# Side-chain changes in a minibinder against prefoldin subunit alpha

The target is prefoldin subunit alpha from a Hadesarchaea archaeon, or possibly one domain of it. The site runs along helices near the two ends of its sequence and mixes hydrophobic patches with arginines, glutamates and serines.

Target sequence: MPELTEKEREELEKSLLELNRGRVLMEAMREQMALLSTTLSELSSTIETIKKLKELPEGTEILTPIGSGSFVRAKLMPLEKILTGVGAEVVIERTPEEALKFLEEKSAEVGRAVQRLQSEMANLQQKMEDLRPQIEKLLSKVKEK

Starting 90-residue minibinder: NRKFLAKLLEILERDADENKEAHEREMERLERLLSRSGGDDSEEGRMIRQFMQLMEREMEAWDRIDRDIIELLREIIEEEEEEEEEEERR

This is the structural model for those sequences.
């Protein structure tokens, strides 16, 4: 059986390392997709909650969770302004309509990020599928020598 | 040749196993998220289910790639071992 040339060894090692890099990138993309899905679900729930709160009379009793399945009763203040966290522990006041617009725009942004990530994952998968015959060809060539 | 190819095989088998473990971890995470989103009745749940289906197809494609390459590497390594054993008998 003939020995592999230095160039053949380098090409095989490079191709297998590229295949492994593709797996690592795909794993990172899968994790990012899961995080985006969580964010989208949370945004949808918040939007629904705000819409339902707008339908409630002022002073309606609500149950506020305090953890471990426990609640306290609270009264809903007039829903003219909603306090929205914007990062760095900063909160700003918005009307319910402004809050819904903000959250709906954020939801659309996250949805576009999901679509881009899906396209990137498909492209990476195709690149890796193209690598397979190249590696197989190199190995078959070595076998036949 | 045999030691070089054996090292590549070891790396590929390890990487394939790690990929499968990562896939299973993410599928479990998505299953929990699907349960909290109300299942297939919500738009969010249907999106999660669709992504899970894509991940299953992706993993099957990776399994096929890995299996084909691993099988060929093992065959070549076995031939190298047989040739080395014959030369040692001489």
């Amino acid at each position: 059986m003939p020995e592999l040339t230095e160039k053949e060894r380098e090409e095989l090692e490079k191709s297998l390392l590229e295949l492994n890099r593709g797996r690592v990138l795909m794993e990172a993309m899968r994790e990012q997709m899961a995080l985006l899905s969580t964010t989208l679900s949370e945004l949808s729930s918040t939007i629904e909650t705000i819409k339902k709160l707008k339908e409630l009379p002022e002073g309606t009793e609500i149950l506020t969770p305090i953890g471990s399945g426990s609640f306290v009763r609270a009264k809903l203040m007039p829903l003219e302004k909603i306090l929205t966290g914007v990062g760095a522990e900063v909160v700003i006041e918005r009307t319910p309509e402004e809050a819904l617009k903000f959250l709906e725009e954020k939801s659309a942004e996250v949805g576009r990020a999901v679509q881009r990530l899906q396209s990137e994952m498909a492209n990476l998968q195709q690149k890796m599928e193209d690598l397979r015959p190249q590696i197989e060809k190199l190995l078959s060539k070595v076998k036949e020598k | 040749n045999r030691k070089f190819l054996a090292k590549l095989l070891e790396i590929l088998e390890r990487d394939a196993d790690e990929n499968k473990e990562a896939h299973e971890r993410e599928m479990e995470r998505l299953e929990r998220l699907l349960s909290r989103s109300g299942g297939d009745d919500s738009e969010e749940g249907r999106m999660i289910r669709q992504f899970m289906q894509l991940m299953e197809r992706e993993m099957e494609a990776w399994d096929r790639i890995d299996r084909d390459i691993i099988e060929l590497l093992r065959e070549i390594i076995e031939e190298e071992e047989e040739e080395e054993e014959e030369e040692e008998r001489r």

All structures and outcomes here reflect how a computational model sees the interface, and none is a laboratory measurement. The binder meets the target with two helices. Each step applies several changes to the parent, the best design up to that point. Residues belong to the binder unless identified as the target's.

## 1. Glu44Asp, Glu58Lys, Leu72Ile

Together, Glu44Asp, Glu58Lys and Leu72Ile are predicted to be strongly deleterious. In the parent, Glu44 hydrogen-bonds to target Ser44, Glu58 forms a salt bridge with target Arg30, and Leu72 rests on target Leu139. The variant cannot be placed reliably on the target. Repulsion between Lys58 and the arginine is a plausible cause.

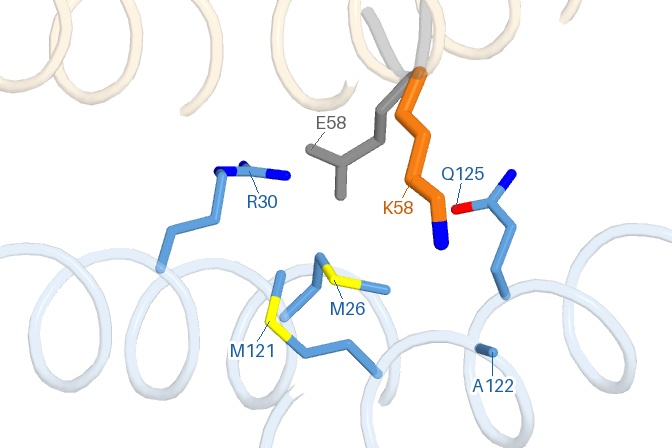
Glu58Lys near target Met26 and Arg30, with the old side chain in gray, the new one in orange and target residues in blue. Only one of the repeated predictions is pictured each time, with dashes for its possible hydrogen bonds; the text goes by what most predictions agree on, which may be fewer bonds.

## 2. Asn1Met, Trp62Val, Leu72Lys

With Asn1Met, Trp62Val and Leu72Lys, predicted binding is weaker. Trp62, on helix 2, lies against target Leu19, Gly22, Arg23 and Met128 and hydrogen-bonds to target Gln125. Valine is much smaller, Met1 lacks asparagine's hydrogen-bonding amide, and Lys72 brings charge to a hydrophobic contact. The new arrangement is uncertain, and these effects cannot be separated.

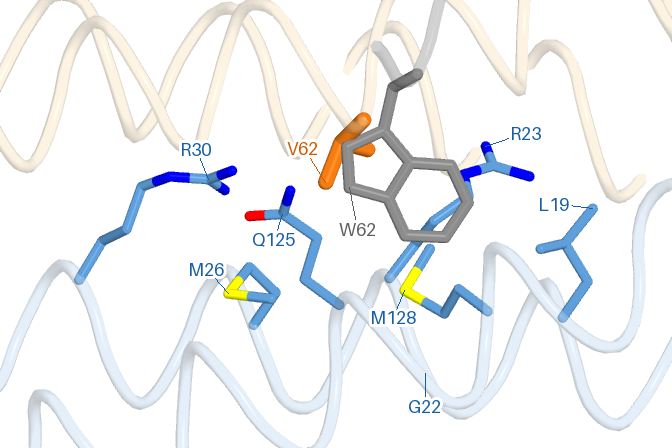
Trp62Val beside target Leu19, Arg23, Gln125 and Met128.

## 3. Glu26Lys, Trp62Tyr, Ile65Arg

After Glu26Lys, Trp62Tyr and Ile65Arg, predicted affinity decreases sharply. No dependable complex emerges, although Lys26 could relieve repulsion from target Glu31 and Tyr62 remains aromatic. Ile65 sits against target Leu19, Glu129 and Arg132, so an arginine there may disturb packing and repel its positive neighbor.

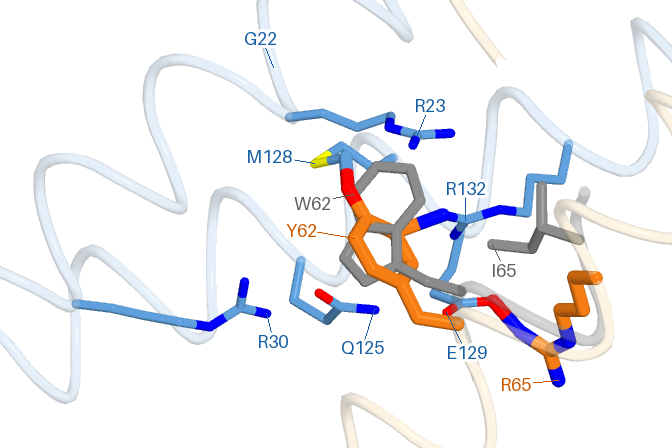
Trp62Tyr and Ile65Arg with target Arg23, Met128, Glu129 and Arg132.

## 4. Arg29Met, Glu58Asp, Glu83Asp

The combination of Arg29Met, Glu58Asp and Glu83Asp is predicted to be neutral, and the parent is kept. Asp58 preserves the salt bridge with target Arg30 and the contact with target Met26, suggesting that a shorter acid suffices. Met29 still meets target Ala34, while Asp83 only grazes target Met1.

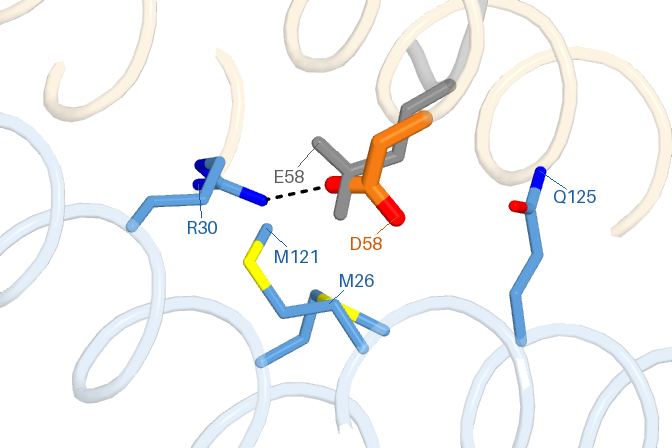
Glu58Asp next to target Met26 and Arg30.

## 5. Leu5Ile, Arg29Glu, Leu72Val

Leu5Ile, Arg29Glu and Leu72Val give lower predicted affinity. In the parent, Leu5 is peripheral, Arg29 lies over target Ala34 and Leu35, and Leu72 meets target Leu139. Glu29 would add negative charge about a turn from target Glu31, but without a reliable placement the contacts do not identify a cause.

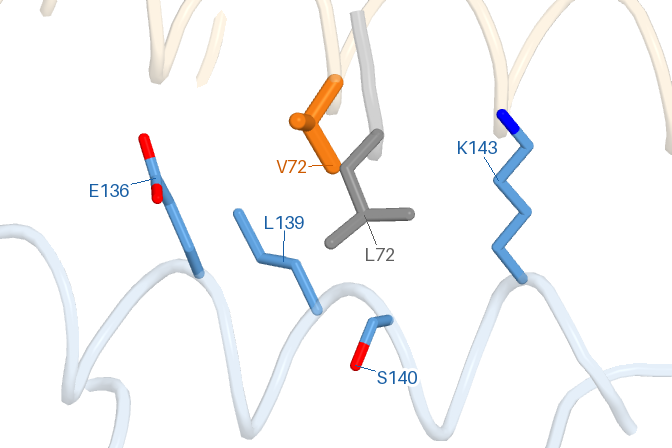
Leu72Val near target Leu139 and Lys143.

## 6. Phe51Trp, Ile69Asp

For Phe51Trp with Ile69Asp, predicted binding is much weaker. Both original helix 2 residues make hydrophobic contacts, Phe51 with target Met33 and Ile69 with target Ile135. The variant's geometry is unresolved. Burying a carboxylate against isoleucine is probably costly, and the larger tryptophan may also fit poorly.

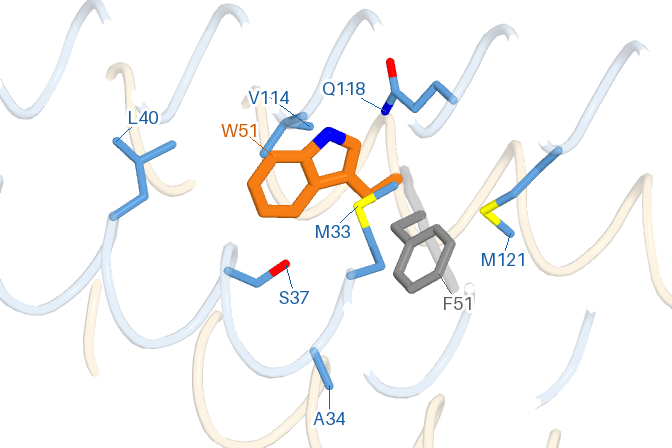
Phe51Trp among target Met33, Ser37, Val114 and Met121.

## 7. Trp62Leu, Asp68Tyr, Glu83Phe

Introducing Trp62Leu, Asp68Tyr and Glu83Phe is predicted to be deleterious. The new side chains cannot reproduce the parent's polar links: Trp62 to target Gln125, Asp68 to target Arg132, and Glu83 to the backbone of target Met1. The modelled complex is too uncertain to show which loss, if any, matters.

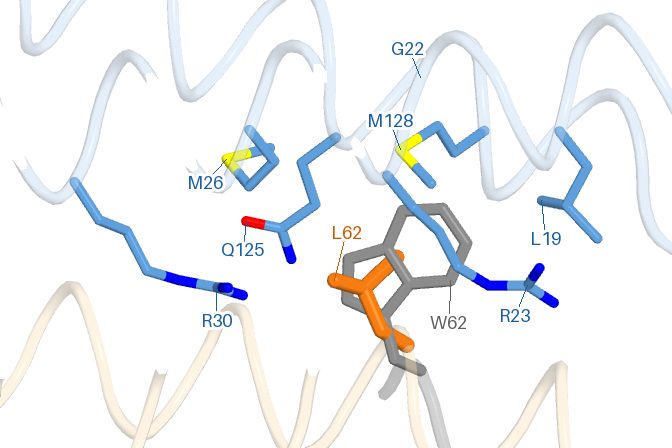
Trp62Leu beside target Leu19, Gln125 and Met128.

## 8. Ile65Gln, Asp66Trp, Ile69Asn

With Ile65Gln, Asp66Trp and Ile69Asn, predicted affinity is far lower. The parent's isoleucines cover target Leu19 and Ile135, and Asp66 pairs with target Arg23. No clear binding mode remains, plausibly because polar amides suit that hydrophobic patch poorly and tryptophan cannot form the salt bridge.

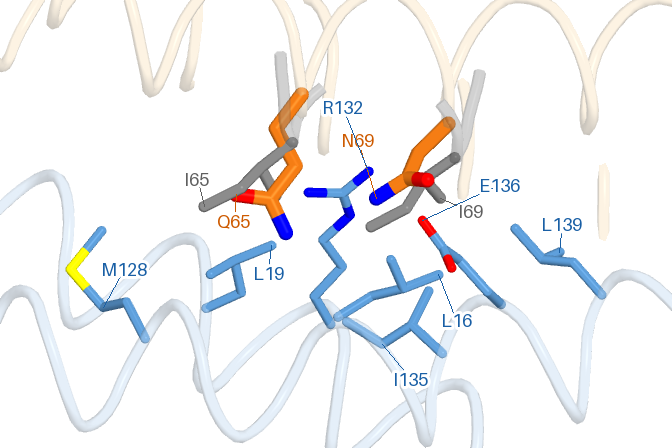
Ile65Gln and Ile69Asn with target Leu19, Arg132 and Ile135.

## 9. Phe4Arg, Asn19Asp

Phe4Arg and Asn19Asp, both on helix 1, are predicted to be strongly beneficial. Whereas Phe4 lies against target Leu4 and Arg9, Arg4 forms a salt bridge with target Glu13. Asp19 replaces a hydrogen bond to target Arg30 with salt bridges to target Arg23 and Arg30, despite sitting near target Glu27. Asp15 also gains a hydrogen bond to target Asn20.

Better charge matching probably explains the gain, though neither change is tested alone. Both are carried into the new parent.

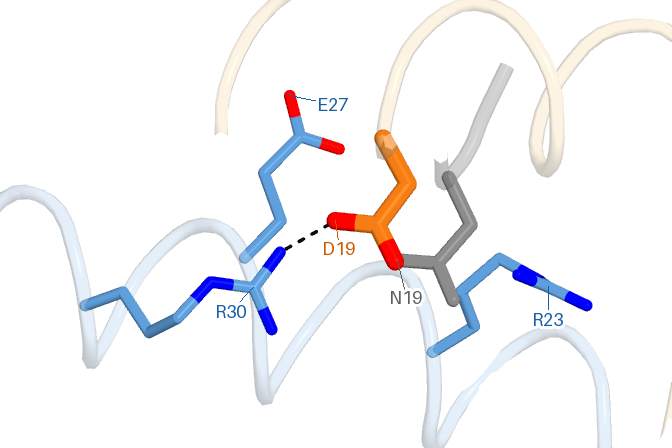
Asn19Asp near target Arg23, Glu27 and Arg30.

## 10. Arg4Leu, Ile69Val, Glu83Asp

Following Arg4Leu, Ile69Val and Glu83Asp, predicted affinity decreases. Leu4 touches target Glu13 without a charge pair, and Asp83 loses the parent's salt bridge to target Lys145. Val69 retains target Leu19 and Ile135 but no longer reaches target Arg132. Several modest losses may add up.

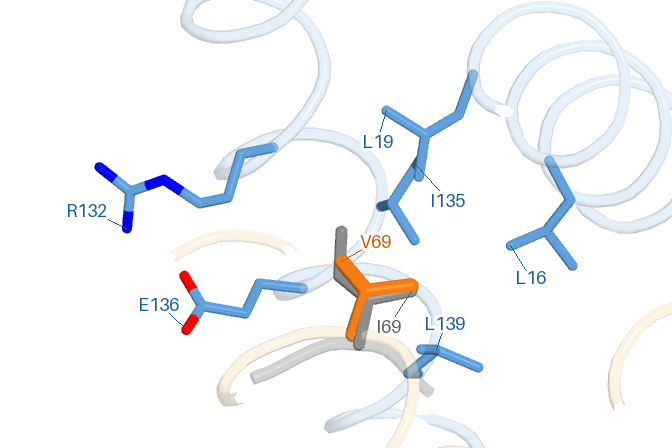
Ile69Val beside target Leu19, Arg132 and Ile135.

## 11. Leu12Pro, Ile65Met, Asp68Thr

Leu12Pro, Ile65Met and Asp68Thr make predicted binding much weaker. Leu12 lies within helix 1 against target Leu16 and Asn20, where proline would likely distort the backbone. Thr68 cannot keep the salt bridge to target Arg132, and Met65 alters the shape facing target Leu19. The variant has no trustworthy placement to distinguish these possibilities.

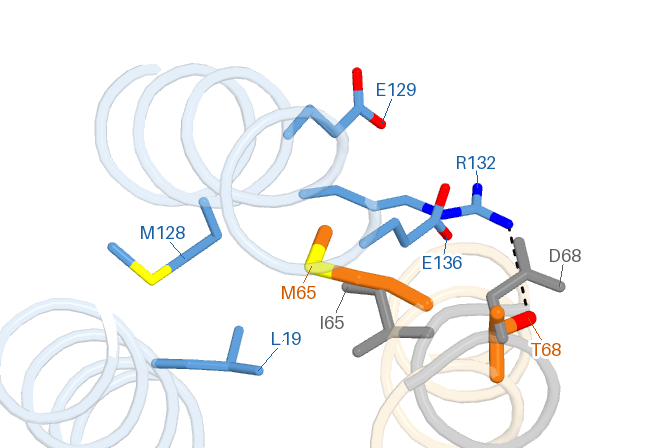
Ile65Met and Asp68Thr with target Leu19, Arg132 and Glu136.

## 12. Asp19Gln, Asp66Trp, Ile76Val

The set Asp19Gln, Asp66Trp and Ile76Val is predicted to be highly deleterious. In the parent, Asp19 and Asp66 converge on target Arg23 from different helices, and Asp19 also pairs with target Arg30. Removing both acids may explain why no well-defined complex is obtained. Val76 additionally shortens a side chain facing target Leu139, Val142 and Lys143.

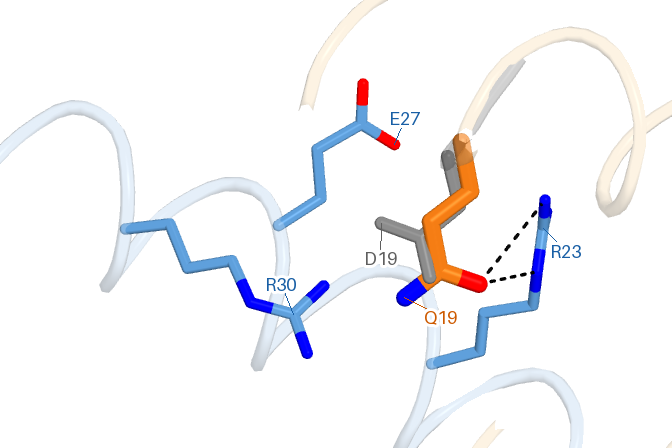
Asp19Gln near target Arg23, Glu27 and Arg30.

## 13. Ile48Met, Phe51Asp, Ile76Val

Ile48Met, Phe51Asp and Ile76Val leave predicted affinity about the same and are not retained. Asp51 still contacts target Met33 and forms a salt bridge with target Arg30, while Asp19 loses its own bridge to that arginine, perhaps an even exchange. Met48 remains marginal, and Val76 keeps contact with target Val142.

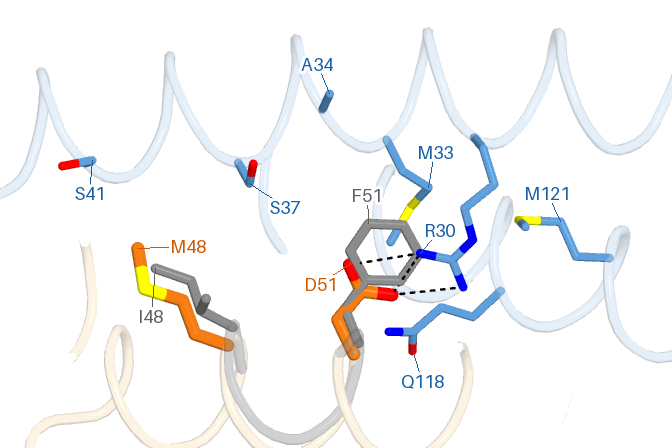
Phe51Asp and Ile48Met with target Arg30, Met33, Ser37 and Ser41.

## 14. Asn1Met, Glu44Asp, Leu54Phe

With Asn1Met, Glu44Asp and Leu54Phe, predicted binding is stronger, and the variant becomes the parent. Leu54 only brushes target Met121, whereas the larger Phe54 settles against target Met121 and Ala122. The hydrogen bond from position 44 moves from target Ser41 to target Ser44, Met1 keeps the contact with target Arg9, and Glu58 regains its bridge to target Arg30.

Added hydrophobic packing is a reasonable explanation, but it is not isolated. Asn1Met and Glu44Asp each appear earlier in unfavorable sets, showing that a set's outcome need not apply to every member.

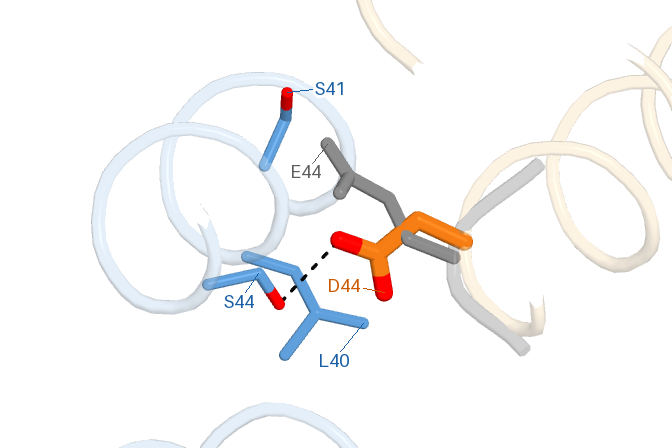
Glu44Asp next to target Leu40, Ser41 and Ser44.

## 15. Ala22Arg, Ile65Val

Ala22Arg and Ile65Val are predicted to be neutral, so the parent stands. Arg22 gains a salt bridge with target Glu27, and Val65 keeps isoleucine's contacts with target Leu19 and Arg132. Asp68, however, loses its bridge to target Arg132, which may offset the new pair.

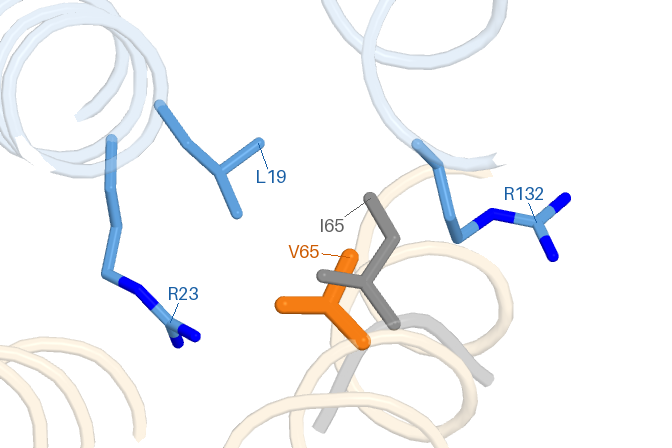
Ile65Val beside target Leu19, Arg23 and Arg132.

## 16. Leu72Val, Glu75Asp

After Leu72Val and Glu75Asp, predicted binding is essentially unchanged, and neither is adopted. Val72 still reaches target Leu139, and Asp75 maintains the salt bridge with target Lys143. This end of helix 2 appears to tolerate shorter side chains of the same chemical type.

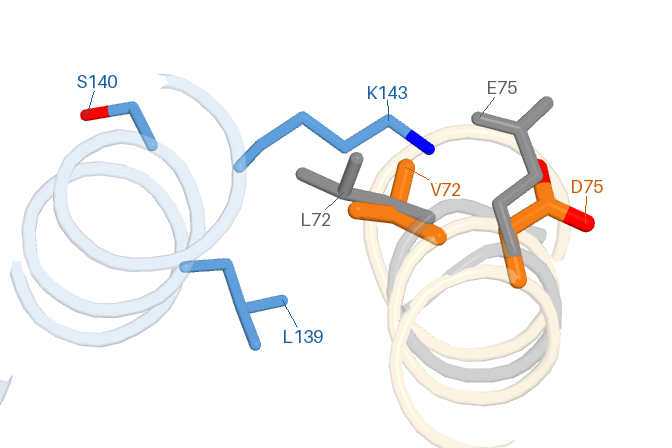
Leu72Val and Glu75Asp near target Leu139 and Lys143.

## 17. Arg29Val, Leu33Ala, Phe51Met

On introducing Arg29Val, Leu33Ala and Phe51Met, predicted affinity increases, and all three are carried forward. Val29 rests on target Ala34, which arginine only skims, and Ala33 retains target Ser37 while releasing target Thr38 and Ser41. Met51 keeps target Met33 and trades target Arg30 and Met121 for target Leu36, Ser37 and Val114.

Smaller helix 1 residues and a flexible methionine may jointly permit a closer fit. Consistent with this, Glu26 gains contacts with target Glu31 and Ala34.

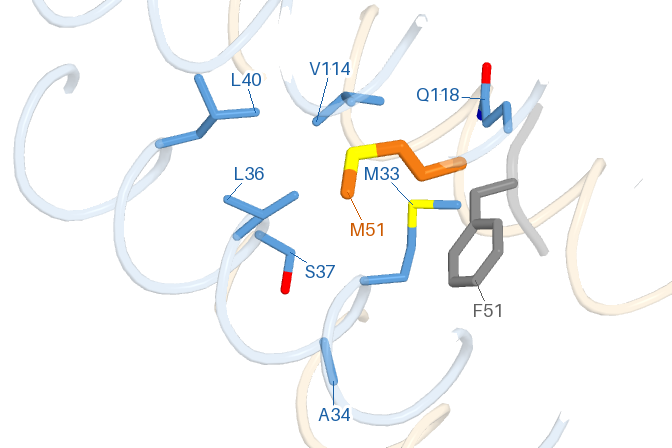
Phe51Met among target Met33, Leu36, Ser37 and Val114.

## 18. Arg4Phe, Leu30Met, Trp62Val

Arg4Phe, Leu30Met and Trp62Val are together predicted to be neutral, and the parent is retained. Phe4 loses the salt bridge to target Glu13, while Met30 keeps leucine's partners. Val62 contacts target Met26 and Met128 but gives up tryptophan's other interactions, and Ile65 gains target Met128 and Glu129. The contacts do not fully explain this tolerance, but neither Arg4 nor Trp62 appears indispensable in this background.

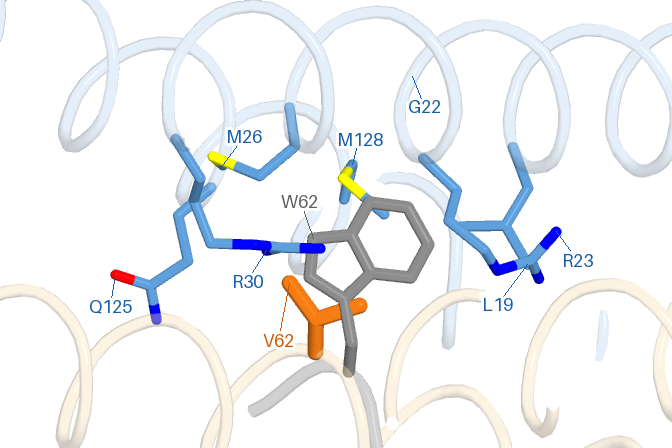
Trp62Val beside target Leu19, Met26, Gln125 and Met128.

## Final design and target preferences

The best design comes from step 17 and has much higher predicted affinity than the start, with a confidently modelled interface. It carries Asn1Met, Phe4Arg, Asn19Asp, Arg29Val, Leu33Ala, Glu44Asp, Phe51Met and Leu54Phe.

Final sequence: MRKRLAKLLEILERDADEDKEAHEREMEVLERALSRSGGDDSEDGRMIRQMMQFMEREMEAWDRIDRDIIELLREIIEEEEEEEEEEERR

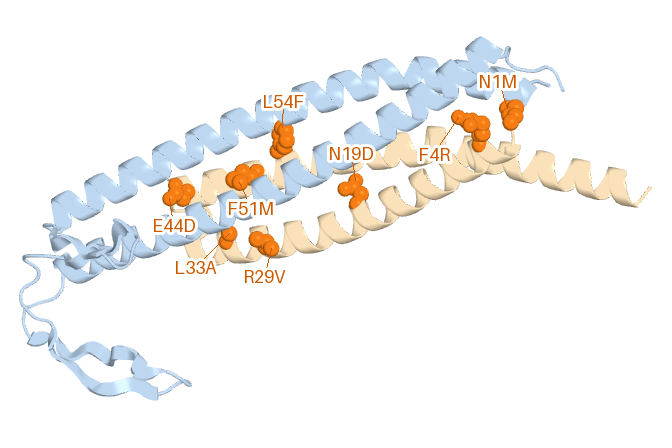
The final complex, with the target in pale blue, the binder in pale orange and side chains differing from the start as orange spheres.

Because changes come in groups, preferences at single positions are inferred. The predictions favor acids facing the target's positive residues: Asp19 and Asp66 around target Arg23, Asp19 and Glu26 at target Arg30, and either acid at position 75 for target Lys143. Arg4 complements target Glu13 but seems replaceable.

They also favor a hydrophobic stripe along helix 2. Met51 and Phe54 span the target's helices near its Met33, aliphatic residues at 65 and 69 cover target Leu19 and Ile135, and those at 72 and 76 meet target Leu139. Trp62 makes broad contact, although valine is tolerated in one late combination. On helix 1, compact residues at 29 and 33 suit target Ala34 and Ser37.

The predictions disfavor combinations that remove the acids around target Arg23, place lysine at 58, put polar or charged residues at 65 or 69, or introduce proline within helix 1.